# Mutating a nanobody against a PqqD family protein

The starting design is a 113-residue nanobody modelled against the strands and loops of a bacterial PqqD family protein. All structures and effects described here come from computation, not experiment.

Target: MDPTQRYKINKEIVYREEDDGAFLFDPDSGNLKYMNPTGKETFLILKEKRDVGQAISHIHGQYPDVDQEQARKDVEIFLEQLKENGFISPQDNG

Starting nanobody: DVQLQASGGGSVQAGGSLRLSCVASQNIFINSAMGWYRQVPGSQRERVALISRKGINLAGSVEGRFTISRDNAKNSIYLQMNNLKPEDSAVYYCRAVRKPEYWGQGTQVTVSS

In silico complex, binder last:
Amino acid sequence: MDPTQRYKINKEIVYREEDDGAFLFDPDSGNLKYMNPTGKETFLILKEKRDVGQAISHIHGQYPDVDQEQARKDVEIFLEQLKENGFISPQDNG
Amino acid sequence: DVQLQASGGGSVQAGGSLRLSCVASQNIFINSAMGWYRQVPGSQRERVALISRKGINLAGSVEGRFTISRDNAKNSIYLQMNNLKPEDSAVYYCRAVRKPEYWGQGTQVTVSS
Repeated sequence: MDPTQRYKINKEIVYREEDDGAFLFDPDSGNLKYMNPTGKETFLILKEKRDVGQAISHIHGQYPDVDQEQARKDVEIFLEQLKENGFISPQDNG
Repeated sequence: DVQLQASGGGSVQAGGSLRLSCVASQNIFINSAMGWYRQVPGSQRERVALISRKGINLAGSVEGRFTISRDNAKNSIYLQMNNLKPEDSAVYYCRAVRKPEYWGQGTQVTVSS
């Protein structure tokens, strides 16, 4: 995954915080995705218009016992799942 | 105006079963993820289960014991609660997750030892 890629949250997506994470719900497709605290943090970083590389670095900094390559794989898998289910789309860089 | 109607609460002994039902108006039912939250006095509402057209989520504490299902013809969701424990005692609230969101009236579930 391109580390300079940014993502936008698709319109109509319902975001709701829970005490143990957050949900994304798409009323058009009916897709429902639970995010644990790490997934919620990653999602919020991208919502702030930061790129994939910044999200990986932030998550690795919060969990230094996790190998950097494993942190990269985890973030990329998570973002691909969000993209496949229609919650996020690539942001056009210009 | 009651937009979500929950029913099926009651008292059972530990190990027993109960089935909760929640009926919504069609416009709420179609466009929502719906589910159940529970609350004991002095605590925040805890998520139990959610279901949408394409997704189900169960809280870890109820996996393997509770099942959530959907009946589109009746605009209803159901929570089948098996192997109930005293710690499952709470007021259970039906929720419709959408913009805006809706909550039903609570129904009491009491599980005695």

Numbering is sequential along each chain. The binder's A33 (CDR1) and L50, S52 and N57 (CDR2) cover the target's F23 and F25, while its R53 and K54 follow the target's P27–N31 turn. The binder's Y37, R47, R95 and E101 make polar contacts with the target's E18, D20 and R16.

Each mutation is in the binder, and each mutant is made from and compared with the template, the best design so far.

## S52T

Is S52T expected to improve, impair or maintain binding? It likely impairs it.

In CDR2, S52 rests on the target's F25 and hydrogen-bonds to its G30 backbone. Threonine keeps both contacts and adds packing against the target's G30 and L32. However, the binder's R53 stops packing there and K54 loses its backbone hydrogen bond to G30, suggesting that the extra methyl displaces the loop.

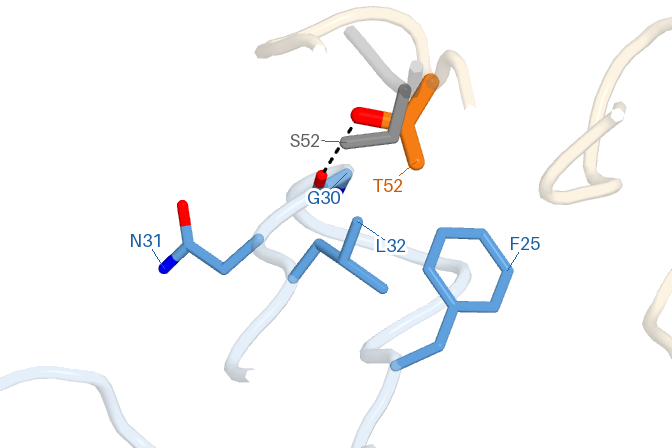
S52T beside the target's F25, G30 and L32, with the old side chain gray, the new one orange and target residues blue. The close-ups each come from a single predicted structure, whose polar contacts are dashed; the description keeps to bonds found in a majority of the models.

## S52F

What does S52F do to predicted affinity? It lowers it sharply.

The mutant cannot be placed reliably on the target. Phenylalanine has no hydroxyl to bond with the target's G30, and its ring probably overfills the space beside F25.

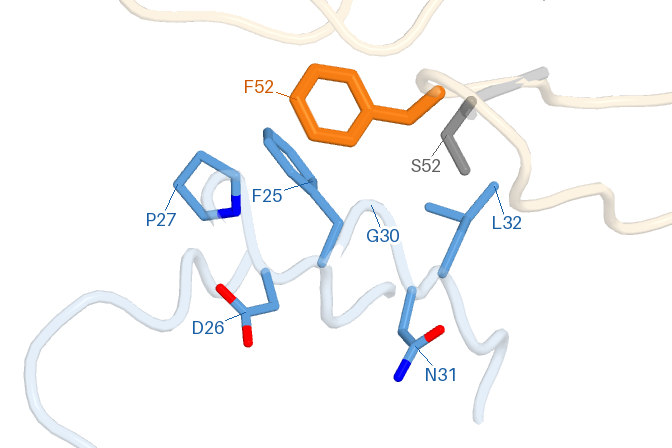
S52F with the target's F25, G30 and L32.

## A33R/G55M/K99R

Does A33R/G55M/K99R show enhanced predicted affinity over the template? No, it is greatly diminished.

In the template, A33 lies against the target's F25, G55 (CDR2) grazes G30 and L32, and K99 (CDR3) touches V14. No dependable complex emerges for the mutant. Arginine's charge may suit the hydrophobic surface at F25 poorly, but the three effects cannot be separated.

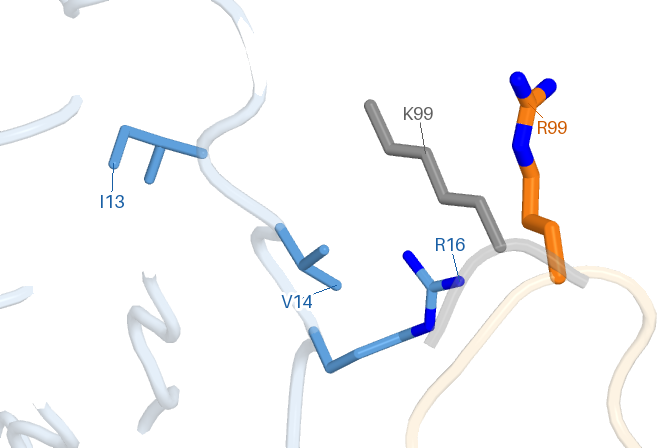
K99R, laid onto the template's pose, near the target's V14 and R16.

## R53H

Does R53H make the binder less effective in the model? Yes, less effective.

R53, in CDR2, hydrogen-bonds to the backbone of the target's P27 and D28. With histidine the pose becomes uncertain. Its shorter side chain plausibly cannot match arginine's reach and several hydrogen-bond donors.

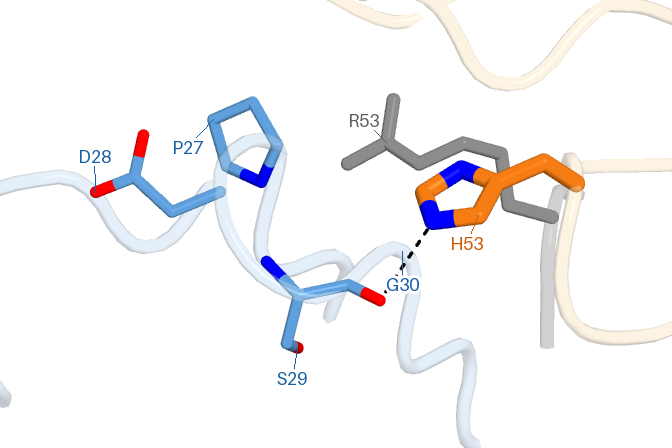
R53H beside the target's P27, D28, S29 and G30.

## S52M

Would you expect S52M to improve, impair or maintain binding? It likely impairs it severely.

No trustworthy pose results. Methionine is flexible, but it is much longer than serine and cannot replace the hydroxyl's bond to the target's G30. Bulk and lost polarity may both matter.

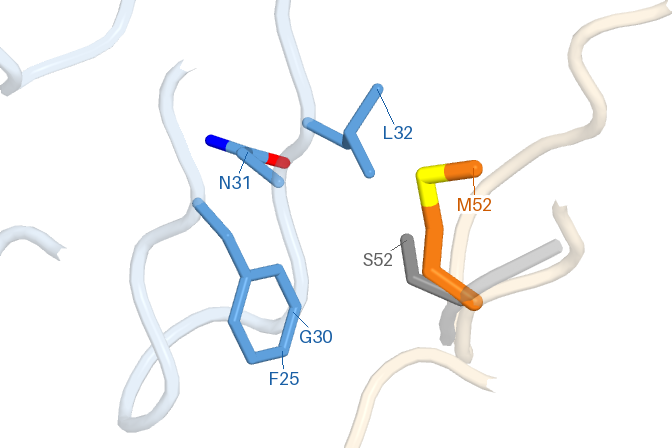
S52M with the target's F25, G30 and L32.

## N31V/S32I/A33F

What happens to computed affinity with N31V/S32I/A33F? It falls steeply.

The binder's N31 and S32 only brush the target's F25, while A33 sits against it. Making all three CDR1 residues more hydrophobic leaves the binding geometry unresolved. They may crowd the interface or reshape the loop, but none can be blamed individually.

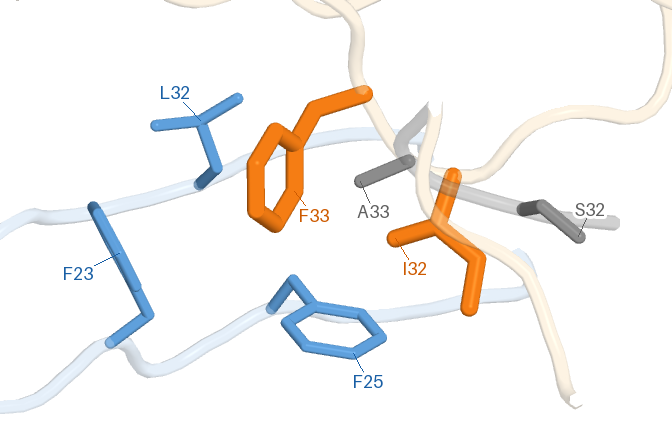
A33F and S32I near the target's F23, F25 and L32.

## L50Y

Is L50Y predicted to enhance affinity over the template? No, it greatly diminishes it.

L50, in CDR2, makes a hydrophobic contact with the target's F23. Tyrosine could in principle stack on that ring, yet the model finds no convincing placement. A larger, rigid side chain with a polar tip probably fits this spot badly.

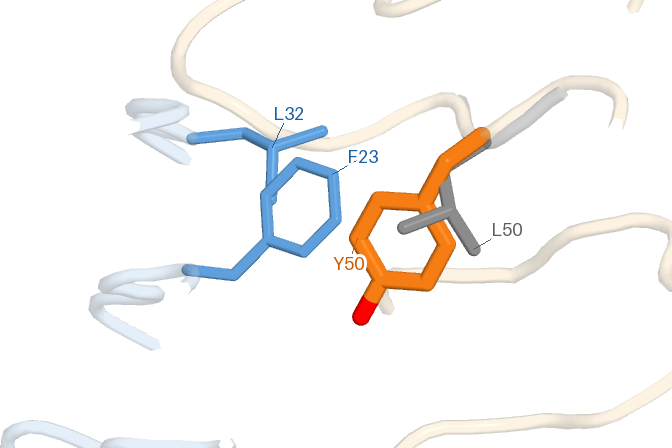
L50Y, laid onto the template's pose, beside the target's F23 and L32.

## R53K/R95K/V97N

Is R53K/R95K/V97N expected to make the binder less effective? Yes, far less effective.

In the template, R53 bonds to the target's P27 and D28 backbone. In CDR3, R95 forms a salt bridge with the target's E18, and V97 skims V14, R16 and F25. The mutant has no reliable pose. Lysine keeps the charge but lacks arginine's broad hydrogen-bonding head, which may matter, although V97N could also be responsible.

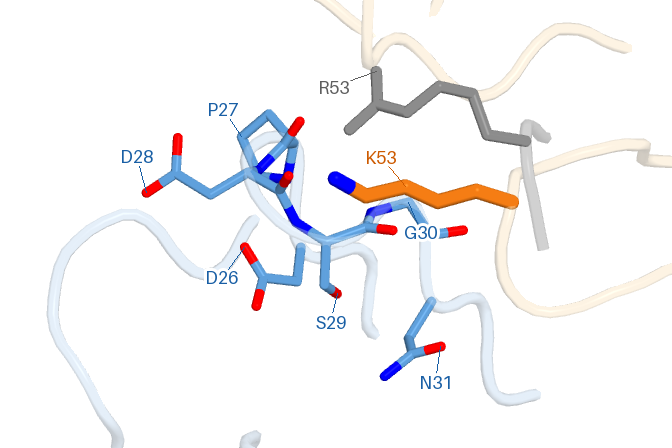
R53K, laid onto the template's pose, along the target's P27, D28, S29 and G30.

## G55L

Should G55L improve, impair or maintain binding? It is predicted to impair it.

Where glycine makes only faint contact, leucine packs against the target's L32, and the binder's Q44 also meets the target's D19. But the binder's K54 loses its backbone hydrogen bond to the target's G30. The added packing apparently does not repay that loss.

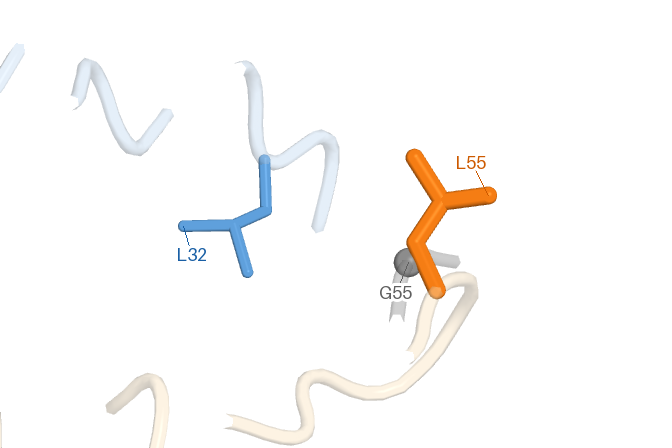
G55L next to the target's L32.

## G55D

What does G55D do to modelled affinity? It raises it.

Aspartate also packs against the target's L32 and also costs K54 its backbone bond to the target's G30. Unlike leucine, though, it hydrogen-bonds to the L32 backbone. That replacement bond is the likely difference: even a hydrophobic residue can offer a polar partner through its main chain. G55D joins the template.

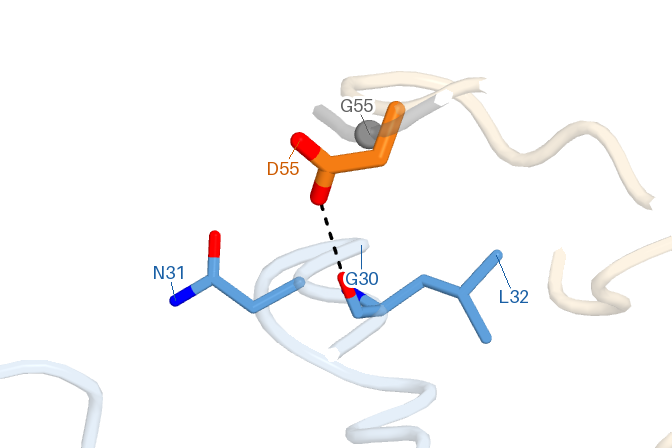
G55D with the target's G30, N31 and L32.

## S52Y

Does S52Y show enhanced computed affinity over the template? No, it is much diminished.

The complex is no longer predicted with confidence. Tyrosine has a hydroxyl, but presumably carries it too far out to copy serine's bond to the target's G30. As with phenylalanine and methionine, space beside the target's F25 seems limiting.

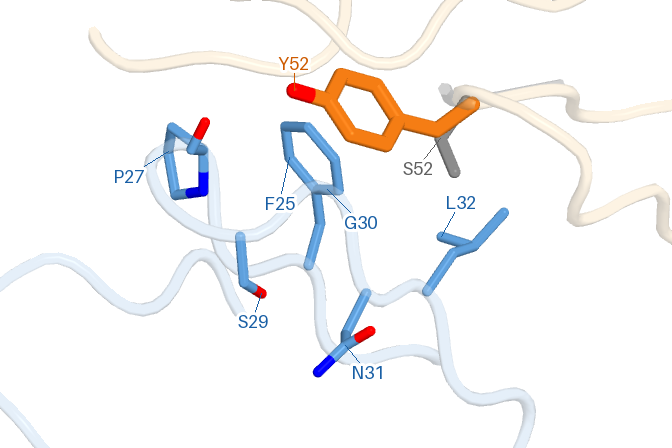
S52Y, laid onto the template's pose, near the target's F25, G30 and L32.

## E101D

Does E101D leave the binder less effective in the prediction? No, more effective.

Both acids at this CDR3 position form a salt bridge with the target's R16. With aspartate, the binder's L50 additionally reaches the target's L32. The shorter side chain may let the binder settle more snugly, though the contacts do not establish why. E101D is carried forward with G55D.

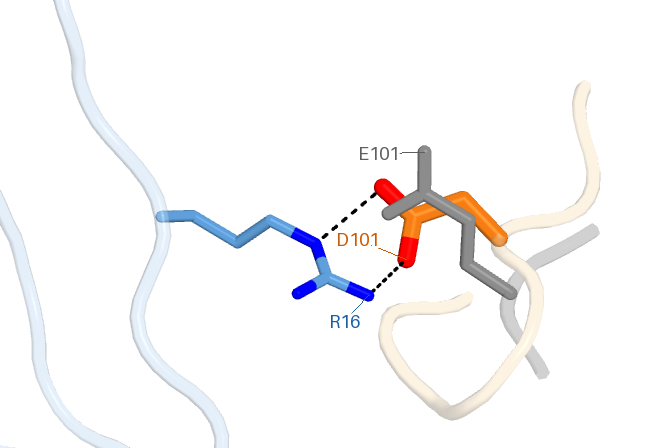
E101D beside the target's R16.

## N57D/K99L/D101N

Do you expect N57D/K99L/D101N to improve, impair or maintain binding? It likely impairs it badly.

In the current template, N57 touches the target's Y34, K99 touches V14, and D101 pairs with R16. The mutant yields no credible pose. Neutral asparagine cannot form the R16 salt bridge, making D101N a reasonable suspect, but the other two mutations may contribute.

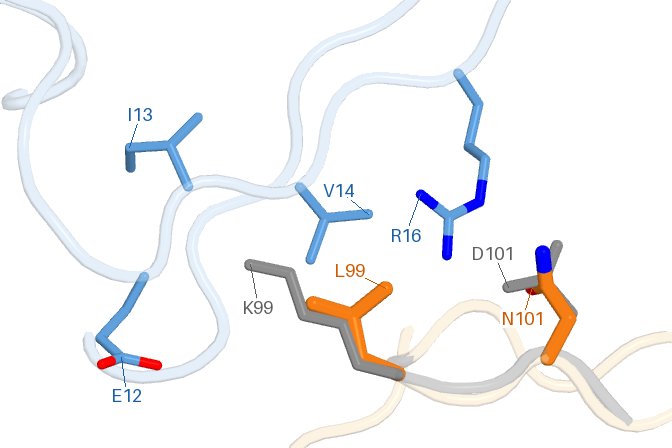
K99L and D101N, laid onto the template's pose, near the target's V14 and R16.

## A33L/S52T/P100R

What does A33L/S52T/P100R do to predicted affinity? It increases it.

Alanine at 33 reaches only the target's F25, whereas leucine spans F23, F25 and L32. T52 keeps serine's bond to the target's G30 and adds packing on G30 and L32. In CDR3, P100 has no lasting contact, and arginine merely grazes the target's R16.

The binder's Q44 and E46 now meet the target's D19, despite the like charge of E46. Meanwhile its V97, R98 and K99 lose contacts with the target's F23, R16 and V14, respectively.

Fuller hydrophobic coverage is a plausible cause, but no mutation is isolated. S52T alone set the starting design back, so it may depend on its neighbors or simply be outweighed here. All three enter the template.

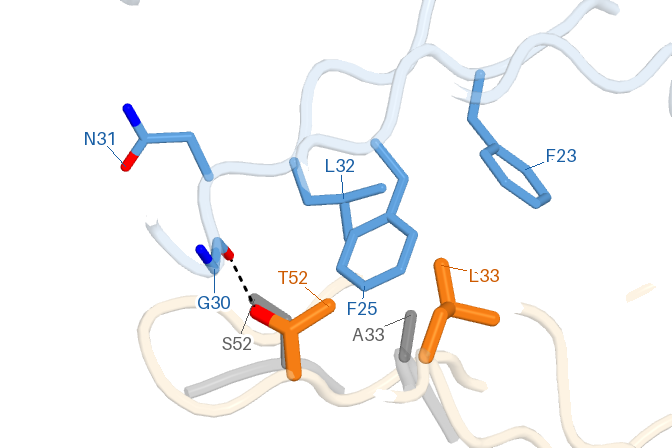
S52T and A33L against the target's F23, F25, G30 and L32.

## N31R/K54R/R98A

Does N31R/K54R/R98A enhance modelled affinity over the template? No, it is comparable.

At binder position 31, arginine turns a glancing contact into salt bridges with the target's E12 and D28 and packing on P27. R54 keeps lysine's contact with the target's G30 but loses the one with S29 and the hydrogen bond to the target's N31. A98 trades arginine's contact with the target's P27 for a backbone bond to R16.

The binder's V97 regains the target's F23, while its framework loses contacts with D19. Gains and losses seem to cancel, and the template stays.

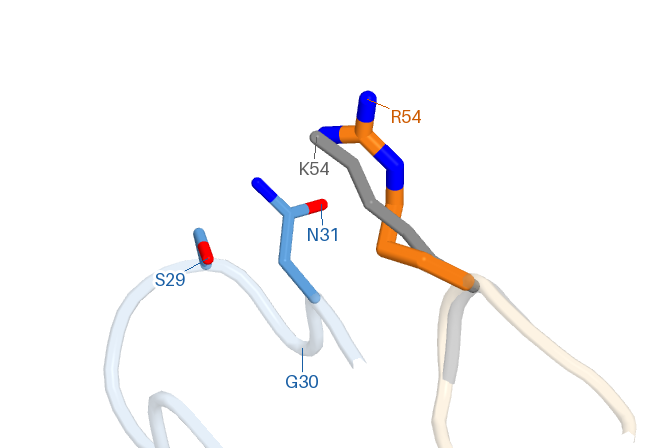
K54R beside the target's S29, G30 and N31.

## L58Y

Is L58Y predicted to make the binder less effective? No, it is about equally effective.

Neither leucine nor tyrosine at this CDR2 position holds a contact with the target, which probably explains the indifference. The template keeps leucine.

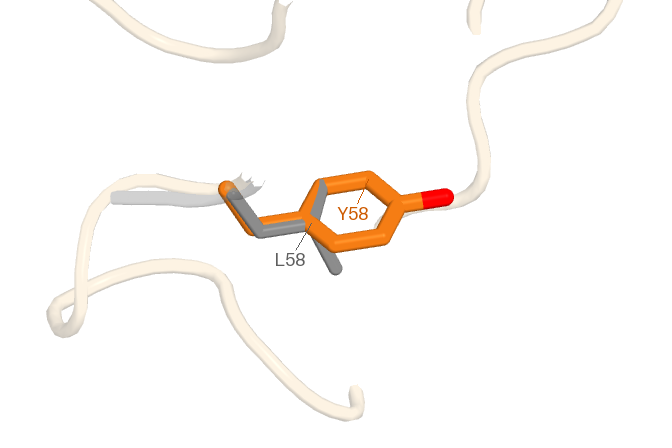
L58Y, with no target residue close enough to draw.

## I30R

Is I30R likely to improve, impair or maintain binding? It likely maintains it.

The target has acidic loops, but arginine at this CDR1 position forms no stable contact with them, and neither does isoleucine. A charge without a partner appears to add little, so the template is unchanged.

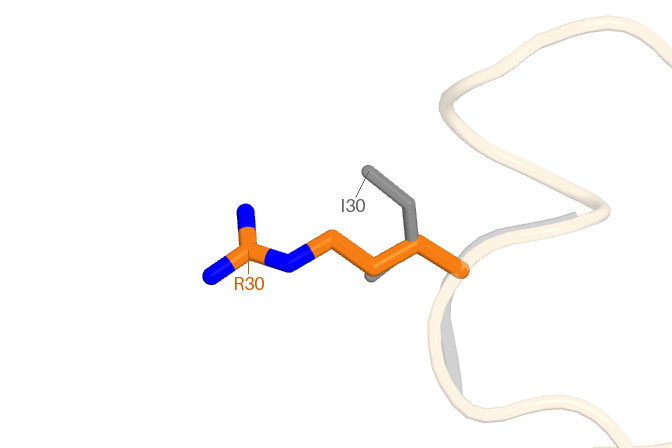
I30R, with no target residue near enough to show.

## The best design and what the target favors

The best design is A33L/S52T/G55D/P100R/E101D. Its interface is modelled with confidence, and it is predicted to bind far better than the starting nanobody.

Final nanobody: DVQLQASGGGSVQAGGSLRLSCVASQNIFINSLMGWYRQVPGSQRERVALITRKDINLAGSVEGRFTISRDNAKNSIYLQMNNLKPEDSAVYYCRAVRKRDYWGQGTQVTVSS

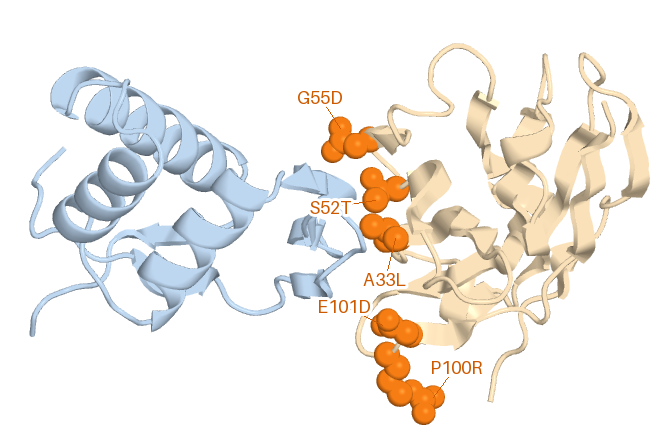
The whole final complex, with the target pale blue, the binder pale orange and side chains that differ from the start as orange spheres.

The predictions favor medium-sized aliphatic side chains over the target's F23, F25 and L32, as with leucine at binder positions 33 and 50. Position 52 suits a small hydroxyl residue that bonds to the target's G30: serine, or threonine in the company of L33 and R100.

Along the target's P27–L32 stretch, they favor hydrogen bonds to the backbone, supplied by arginine at binder position 53 and aspartate at 55. At 101, aspartate is preferred to glutamate opposite the target's R16. The binder's Y37 and R95 hold the target's E18, and R47 holds D20, although none of these three is tested alone.

The predictions argue against large side chains at binder position 52, tyrosine at 50, histidine at 53 and leucine at 55. More tentatively, since the evidence comes from combined mutations, they discourage arginine or phenylalanine at 33, lysine at 53 or 95, and removing the charge at 101. The substitutions tried at 30 and 58, which lack steady target contacts, offer no predicted gain.